The starting design is a 64-residue helical minibinder that has no reliably placed position on its target, a protein listed as tRNA-(guanine-N1)-methyltransferase. All structures and binding effects here are computed, not measured, and may be mistaken.

Target: MSWIDIGHIDEVPLRGARLLKTPMGCIAVFRTAEAEVFAASNSCPHKGGPLSEGIVHGQSVTCPLHNWVFDLNTGEAQGADDGRIETYPLRLEGARILIDASALARRSAA

Starting binder: QSFPEFKSEEDRKKQRYIMRKLFWAAGDGKGPEDFSEEDKKLYEELKKNNPKAIKVYLNFKKKQ

In silico complex, binder last:
Amino acid sequence: MSWIDIGHIDEVPLRGARLLKTPMGCIAVFRTAEAEVFAASNSCPHKGGPLSEGIVHGQSVTCPLHNWVFDLNTGEAQGADDGRIETYPLRLEGARILIDASALARRSAA
Amino acid sequence: QSFPEFKSEEDRKKQRYIMRKLFWAAGDGKGPEDFSEEDKKLYEELKKNNPKAIKVYLNFKKKQ
């Protein structure tokens, strides 16, 4: 398992997100609490809504287009909605955010 | 970026603004009764135009 430093946690607004650009598309990095971050595909599976522009609440994000709610731990849609988003393991080392490079490689193969 | 779900980019940004304000306020035990007249109008517009967004907000607020 290989970890890549993708930046400082203060670059992610509290209850907000920043984008991580990859060759395979954008990953949204969410900050759900002072020292809590999650990463997921930026594209809502419903109609491609930009999840980085969604509403972060608790450990969930609500897509800005049709208000599908996703659990950032599991990637699963909540309530009556049906679908999931790909999640990517993150780790904090101090204020640095690390992403699992192996998970990025698996995304490109899928 | 434009989305067919909204009349304009301005309308999309207004909806995002009021949704964020609602969720932040709920975390502080506050709600739209504490908003400016302008923001109360945006909330009333959200209620009319996006009832699913309101359900998501109210469910979150209930859990606070």

Every replacement is made in the binder, and each mutant is compared with the parent sequence, meaning the best design up to that point.

The first mutant combines Ala53Leu and Phe60Trp in helix 3, where neither old residue has a dependable contact. Following these replacements, the target is predicted to be bound worse than by the parent sequence. The mutant also lacks a settled position, so contacts cannot say why, and the parent stays.

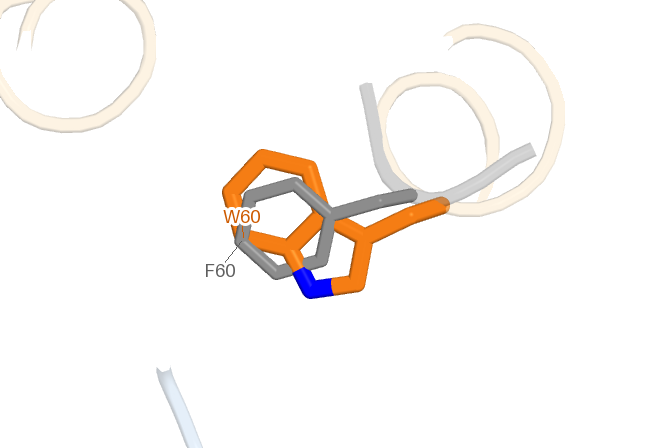
Phe60Trp, with the old binder laid onto the new pose, the old side chain gray and the new one orange; target residues, blue in close-ups, are too distant to draw here. The close-ups each come from a single predicted structure, whose polar contacts are dashed; only those that persist from model to model count as bonds in the text.

Phe23Met and Gly27Asp change two positions a turn apart on helix 1, again with no established partners. The change greatly helps predicted binding, and this mutant becomes the parent. The binder now has a defined seat: Met23 rests against the target's Ile55 and His57, while Asp27 touches target Arg15 and His57, forms a salt bridge with the arginine and hydrogen-bonds to the backbone of target Gly58. A flexible nonpolar chain and a complementary charge both seem to suit this surface, though their shares cannot be separated.

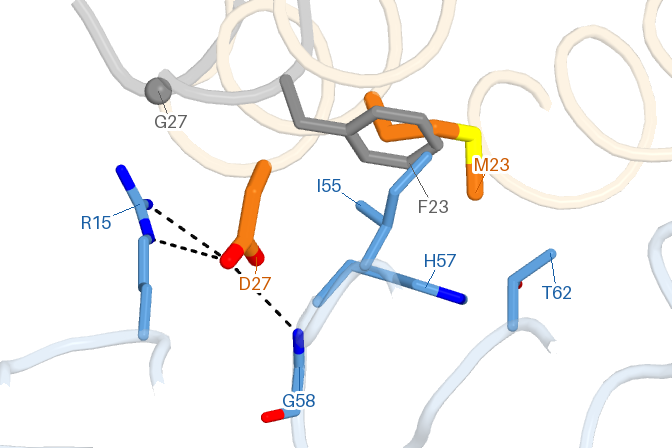
Phe23Met and Gly27Asp with target Arg15, Ile55, His57, Gly58 and Thr62.

Lys52Leu replaces a helix 3 lysine that lies against target Asn67 and pairs with target Asp81. For this mutant, the modelled interface binds far worse. Leucine finds no lasting contact, and the binder's Val56 slips off target Val69. The salt bridge probably helps hold helix 3 in place.

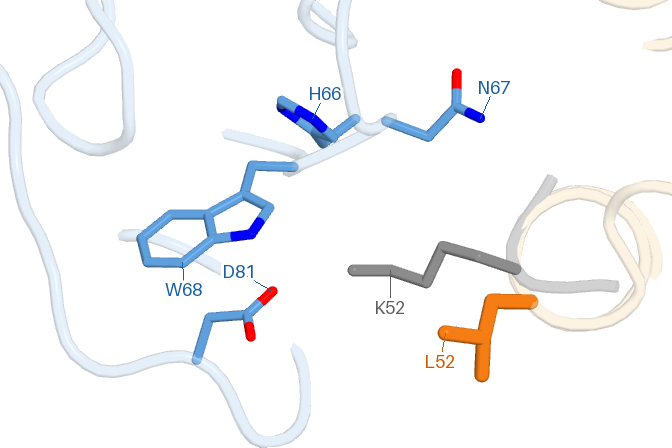
Lys52Leu with target His66, Asn67, Trp68 and Asp81.

Arg16Met alters a helix 1 arginine that grips target Glu53 through a salt bridge and a hydrogen bond to its backbone. If methionine is introduced, binding is expected to improve, and the replacement is carried forward. Met16 settles against target Ile55 and Pro64, while binder Arg20 and Lys52 gain hydrogen bonds to the backbones of target Gly54 and His66, respectively. Covering a nonpolar patch may be worth more here than a charge pair that competes with water.

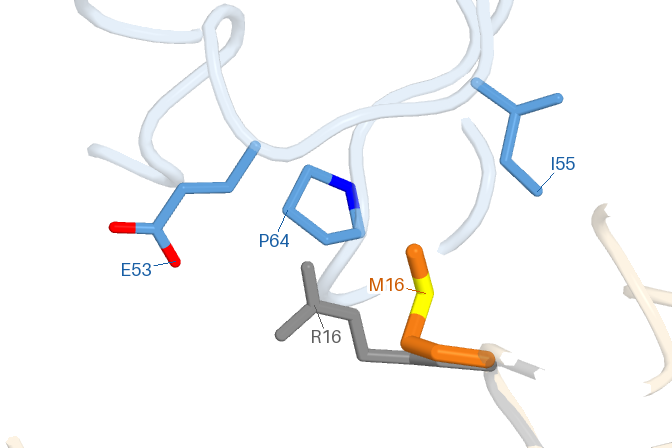
Arg16Met beside target Glu53, Ile55 and Pro64.

Trp24Phe comes with Asp27Ser in helix 1. Trp24 leans on target Arg15 and hydrogen-bonds to the backbone of target Val56; Asp27 engages target Arg15, His57 and Gly58. In this mutant, predicted recognition of the target is far poorer. Phenylalanine still meets Arg15 but has no ring NH to donate, and serine only grazes that arginine. Lost polar bonds at either position could be responsible.

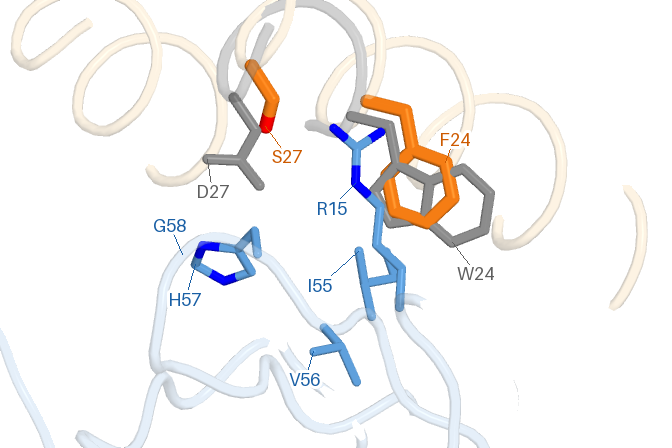
Trp24Phe and Asp27Ser with target Arg15, Ile55, Val56, His57 and Gly58.

Lys52Glu reverses the charge of the lysine that now contacts target His66, Asn67 and Asp81. Following this replacement, the target is expected to be bound much more weakly than by the parent. Glutamate merely brushes Asn67 and is probably repelled by Asp81. Together with the leucine result, this argues for a positive charge here.

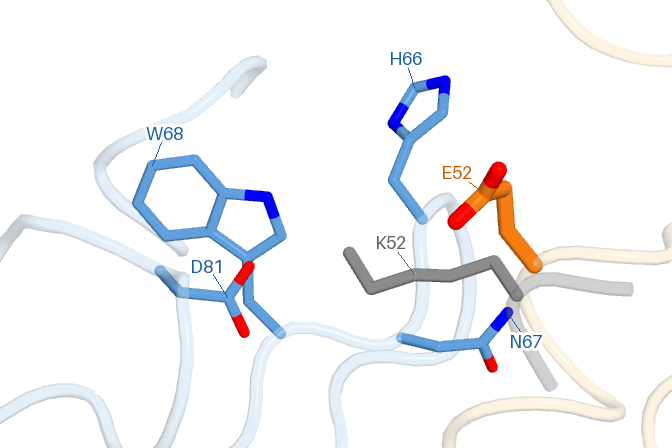
Lys52Glu near target His66, Asn67, Trp68 and Asp81.

Asp27Tyr puts an aromatic ring where aspartate meets target Arg15, His57 and Gly58. The change badly hurts computed binding. Tyrosine keeps the Gly58 hydrogen bond and touches Arg15, but gives up the salt bridge and His57. Binder Trp24 also loses its hydrogen bond, and binder Asp28 its salt bridge to Arg15, suggesting that the ring disturbs its neighbours.

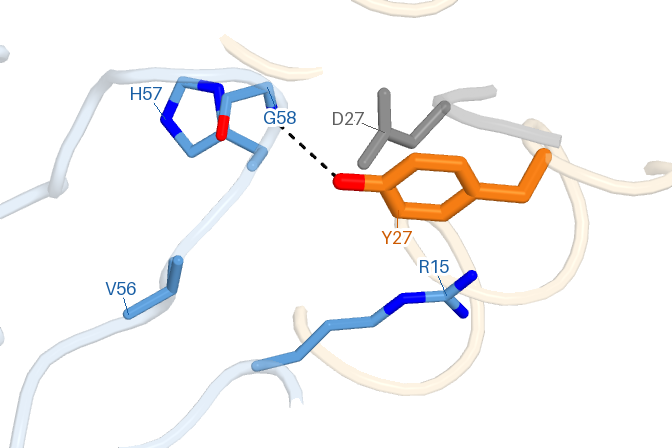
Asp27Tyr with target Arg15, Val56, His57 and Gly58.

Phe3Tyr and Phe60Trp change a loop residue touching target Pro50 and Leu65 and a helix 3 residue touching target His57. For this mutant, the interface is predicted to bind better, and both replacements join the parent sequence. Tyr3 keeps only Leu65, while Trp60 hydrogen-bonds to His57 and spreads across target His57, Gly58 and Ser60. Binder Asp27, Lys52 and Val56 each shed a packing contact. The broader tryptophan contact may explain the gain, but it is not tested alone, and it also appeared in the first mutant, which had no defined seat.

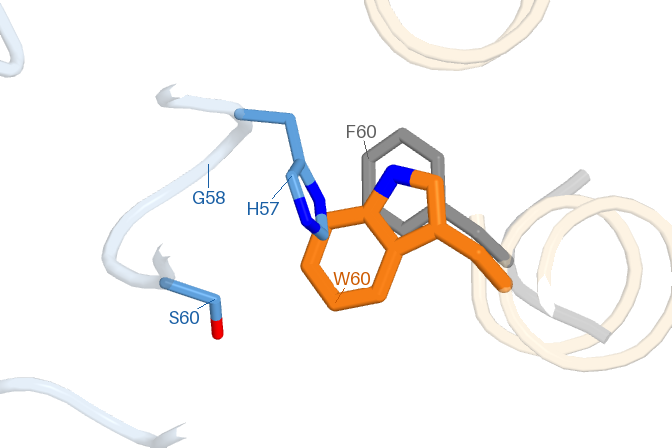
Phe60Trp beside target His57, Gly58 and Ser60.

Asp28Leu exchanges a helix 1 acid, paired with target Arg15, for a nonpolar residue of similar shape. If it is introduced, binding is predicted to weaken. Leucine makes no consistent contact, binder Asp27 lets go of target His57 and Gly58, and binder Trp60 loses its hydrogen bond. Some helix 3 packing returns, apparently too little to compensate.

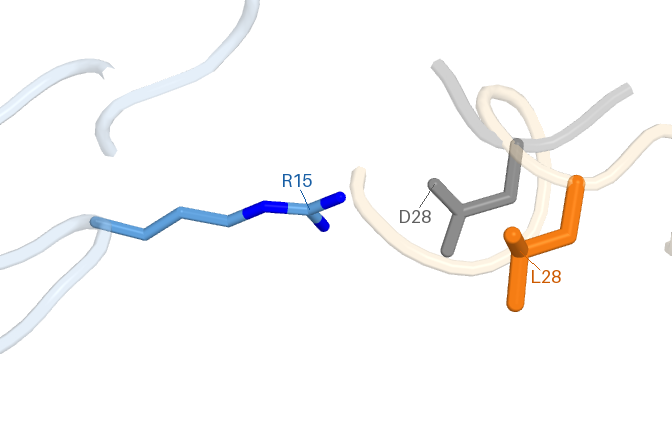
Asp28Leu with target Arg15.

Met23Gln and Val56Ala involve both contacting helices: Met23 covers target Ile55 and His57, and binder Val56 touches target Asn67. In this mutant, modelled recognition is much poorer. Both new residues keep those partners, and glutamine adds a hydrogen bond to target Thr62. Other contacts shuffle, with the binder's Asp28 salt bridge among the losses. Burying a polar amide may be costly, although the smaller alanine could also contribute.

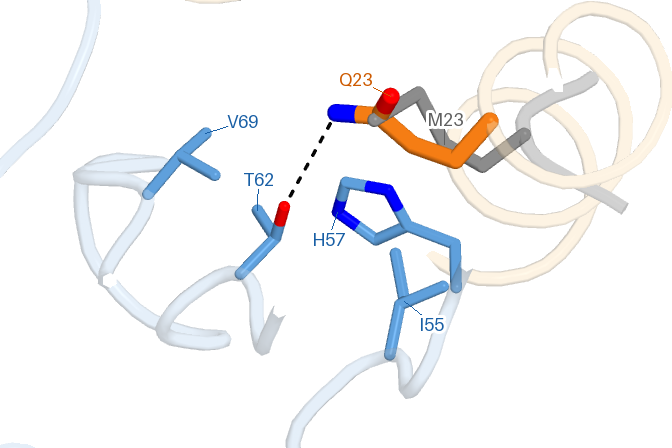
Met23Gln among target Ile55, His57, Thr62 and Val69.

Trp24Glu and Val56Pro replace the tryptophan that contacts target Arg15 and Val56, and the binder valine beside target Asn67. Following these replacements, the target is predicted to be bound far worse than by the parent. Glutamate hardly reaches Arg15, and binder Asp27 and Asp28 lose contacts too. Proline touches target Thr62, Asn67 and Val69, but it lacks a backbone NH and may strain helix 3. Either replacement could do the damage.

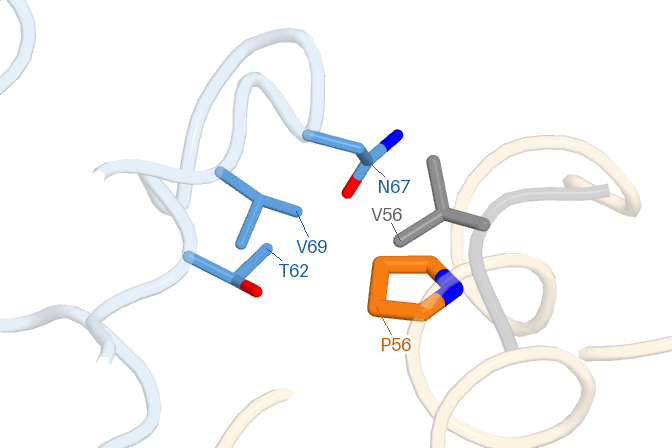
Val56Pro with target Thr62, Asn67 and Val69.

Met23Ser, on its own, shortens the side chain lying over target Ile55 and His57. The change sharply hurts predicted binding. Serine still reaches His57 but not Ile55, which suggests that this position needs enough nonpolar length to cover the isoleucine.

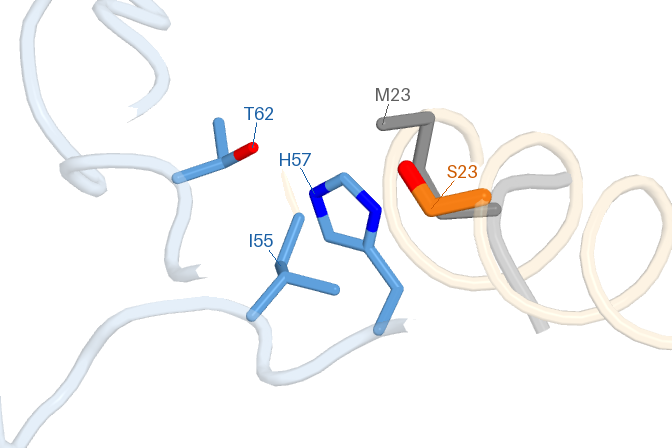
Met23Ser with target Ile55, His57 and Thr62.

Phe6Thr and Trp60His alter a loop residue resting on target Leu65 and the ring spanning target His57, Gly58 and Ser60. For this mutant, the computed interface binds worse. His60 retains the hydrogen bond and packing with His57 but misses the other two. Thr6 has no stable partner, and binder Tyr3 and Glu5 lose hold of target Leu65 and His66. Reduced aromatic surface at either site is a plausible cause.

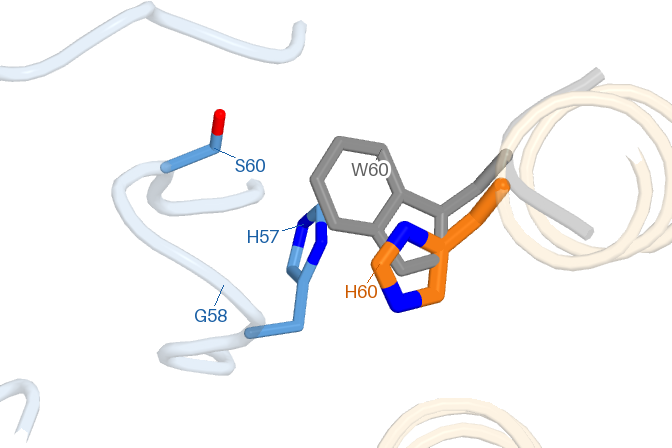
Trp60His beside target His57, Gly58 and Ser60.

Asp28Glu keeps the charge that pairs with target Arg15 and extends it by one carbon. If glutamate is introduced, binding is expected to weaken. It only skims Arg15, and binder Asp27 and Trp60 lose the same contacts as with leucine at this position. The salt bridge seems to depend on aspartate's length as well as its charge.

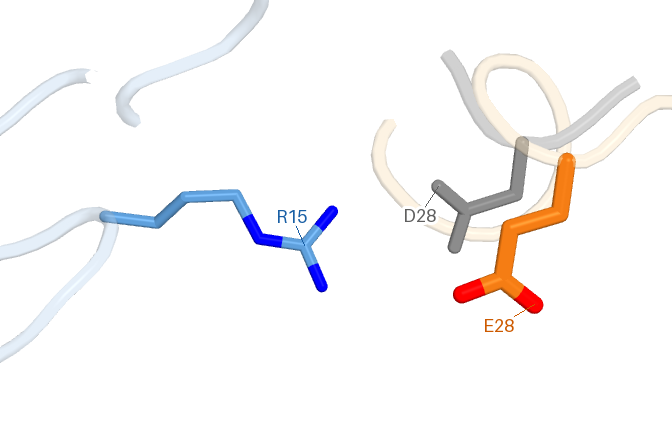
Asp28Glu with target Arg15.

Met16Phe and Arg20Glu sit a turn apart on helix 1, where Met16 touches target Gly54, Ile55 and Pro64, and Arg20 lies along the same isoleucine. In this mutant, predicted recognition is far poorer. The binder can no longer be placed with confidence, leaving no contacts to interpret. A rigid ring might crowd the patch, or the new acid might repel target Glu53.

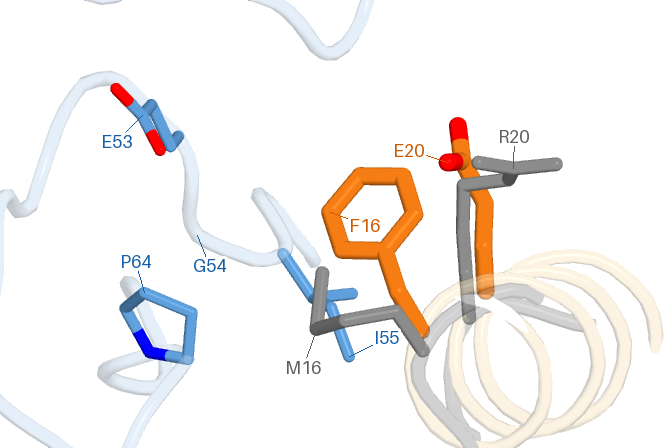
Met16Phe and Arg20Glu laid onto the parent's pose, with target Glu53, Gly54, Ile55 and Pro64.

Met23Ser is next paired with Ala53Asn. The methionine covers target Ile55 and His57, while the helix 3 alanine scarcely meets target Asn67. Following both replacements, the target is expected to be bound much worse than by the parent. Asn53 touches target His66 and forms a backbone hydrogen bond with Asn67, but binder Lys52 loses its bonds to target His66 and Asp81. Serine again leaves Ile55, which may be enough to explain the drop, given its effect alone.

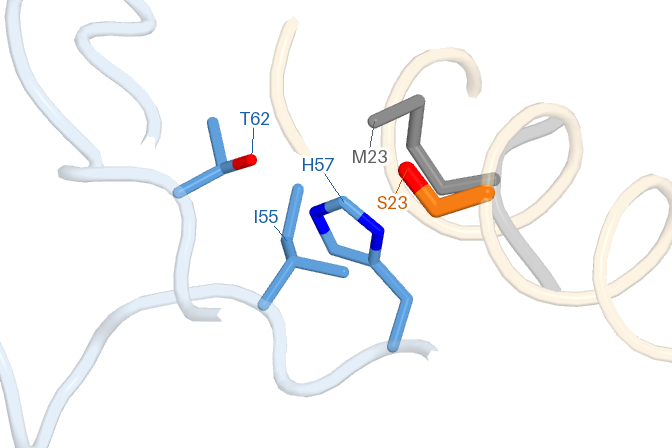
Met23Ser in the double mutant, with target Ile55, His57 and Thr62.

Asp27Val replaces an aspartate that, in this parent, touches target His57 and bonds to the backbone of target Gly58. The change severely hurts modelled binding. Valine holds no contact, and both the binder's Asp28 salt bridge and its Trp60 hydrogen bond disappear. Asp27 appears to support a polar network that a branched hydrocarbon cannot join.

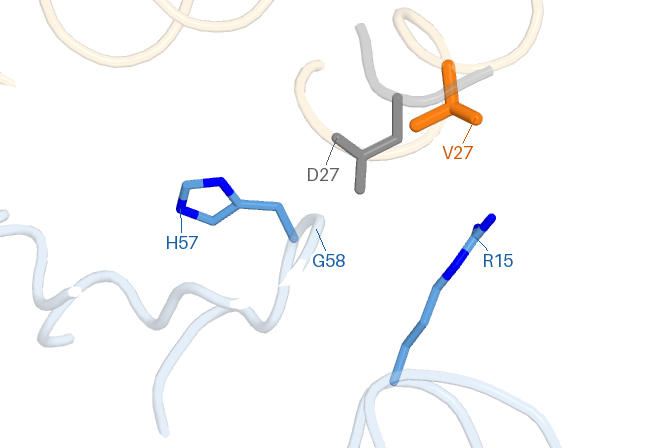
Asp27Val near target Arg15, His57 and Gly58.

Gln15Tyr and Met19Phe add two rings to helix 1, where Gln15 has no regular partner and Met19 touches target Ile55. For this mutant, the interface is predicted to bind far worse. Tyr15 hydrogen-bonds to target Asn67 and Phe19 reaches target Ile55, Thr62 and Asn67, while binder Phe6 and Met16 lose target Leu65 and Gly54, respectively. Crowding is possible, but the contacts do not readily explain so large a drop.

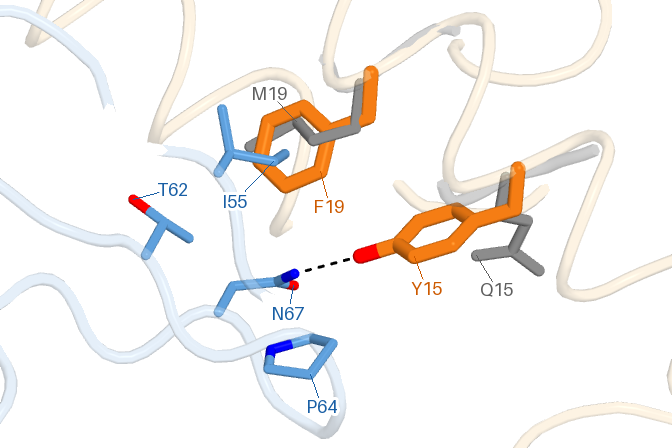
Met19Phe and Gln15Tyr with target Ile55, Thr62, Pro64 and Asn67.

Glu5Ser and Asp27Asn neutralize two acids: the loop's Glu5, which touches and hydrogen-bonds to target His66, and Asp27, beside target His57 and Gly58. If both are introduced, binding is predicted to weaken greatly. Serine loses hold of the target, asparagine touches only target Arg15, and binder Trp60 loses its hydrogen bond. This fits a preference for aspartate at position 27, although the loop replacement may share the blame.

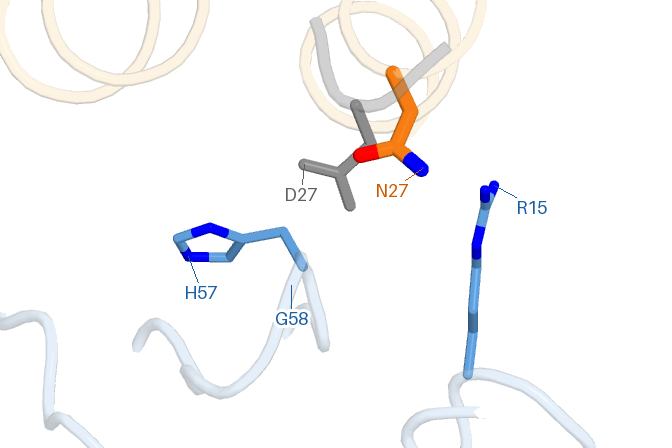
Asp27Asn with target Arg15, His57 and Gly58.

The best design of the series therefore carries Phe3Tyr, Arg16Met, Phe23Met, Gly27Asp and Phe60Trp. It has a confidently modelled interface and is predicted to bind far better than the starting design.

Final binder: QSYPEFKSEEDRKKQMYIMRKLMWAADDGKGPEDFSEEDKKLYEELKKNNPKAIKVYLNWKKKQ

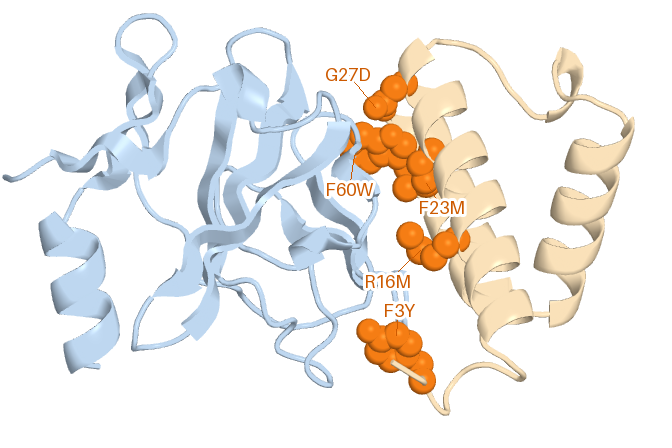
The whole final complex, with the target pale blue, the binder pale orange and the side chains that differ from the start as orange spheres.

Against this target, the predictions favor flexible nonpolar side chains around its Ile55. Binder Met16, Met19 and Met23 supply them from helix 1, with Arg20 alongside. Further along that helix, the favored chemistry turns polar: binder Trp24 and Asp27 hydrogen-bond to the target backbone at Val56 and Gly58, and binder Asp28 pairs with target Arg15. Aspartate is preferred at both 27 and 28, and at 28 even glutamate falls short.

On helix 3, the predictions favor a positive Lys52 facing target Asp81, with binder Val56 against target Asn67 and a broad, hydrogen-bonding Trp60 over target His57. The binder's loop residues Tyr3, Glu5 and Phe6 complete the interface, offering rings to target Leu65 and an acid to target His66.

The clearest things to avoid are a short polar residue at binder position 23, nonpolar or aromatic substitutes for the aspartates, and loss of the positive charge at 52. Extra rings at 15, 16 and 19, an acid at 20, replacement of Trp24 and proline in helix 3 also look unfavorable, though each appears only in a double mutant. Several mutants gain contacts and still fare worse in the predictions, so a replacement is best judged by what its neighbours keep as well as by what it touches.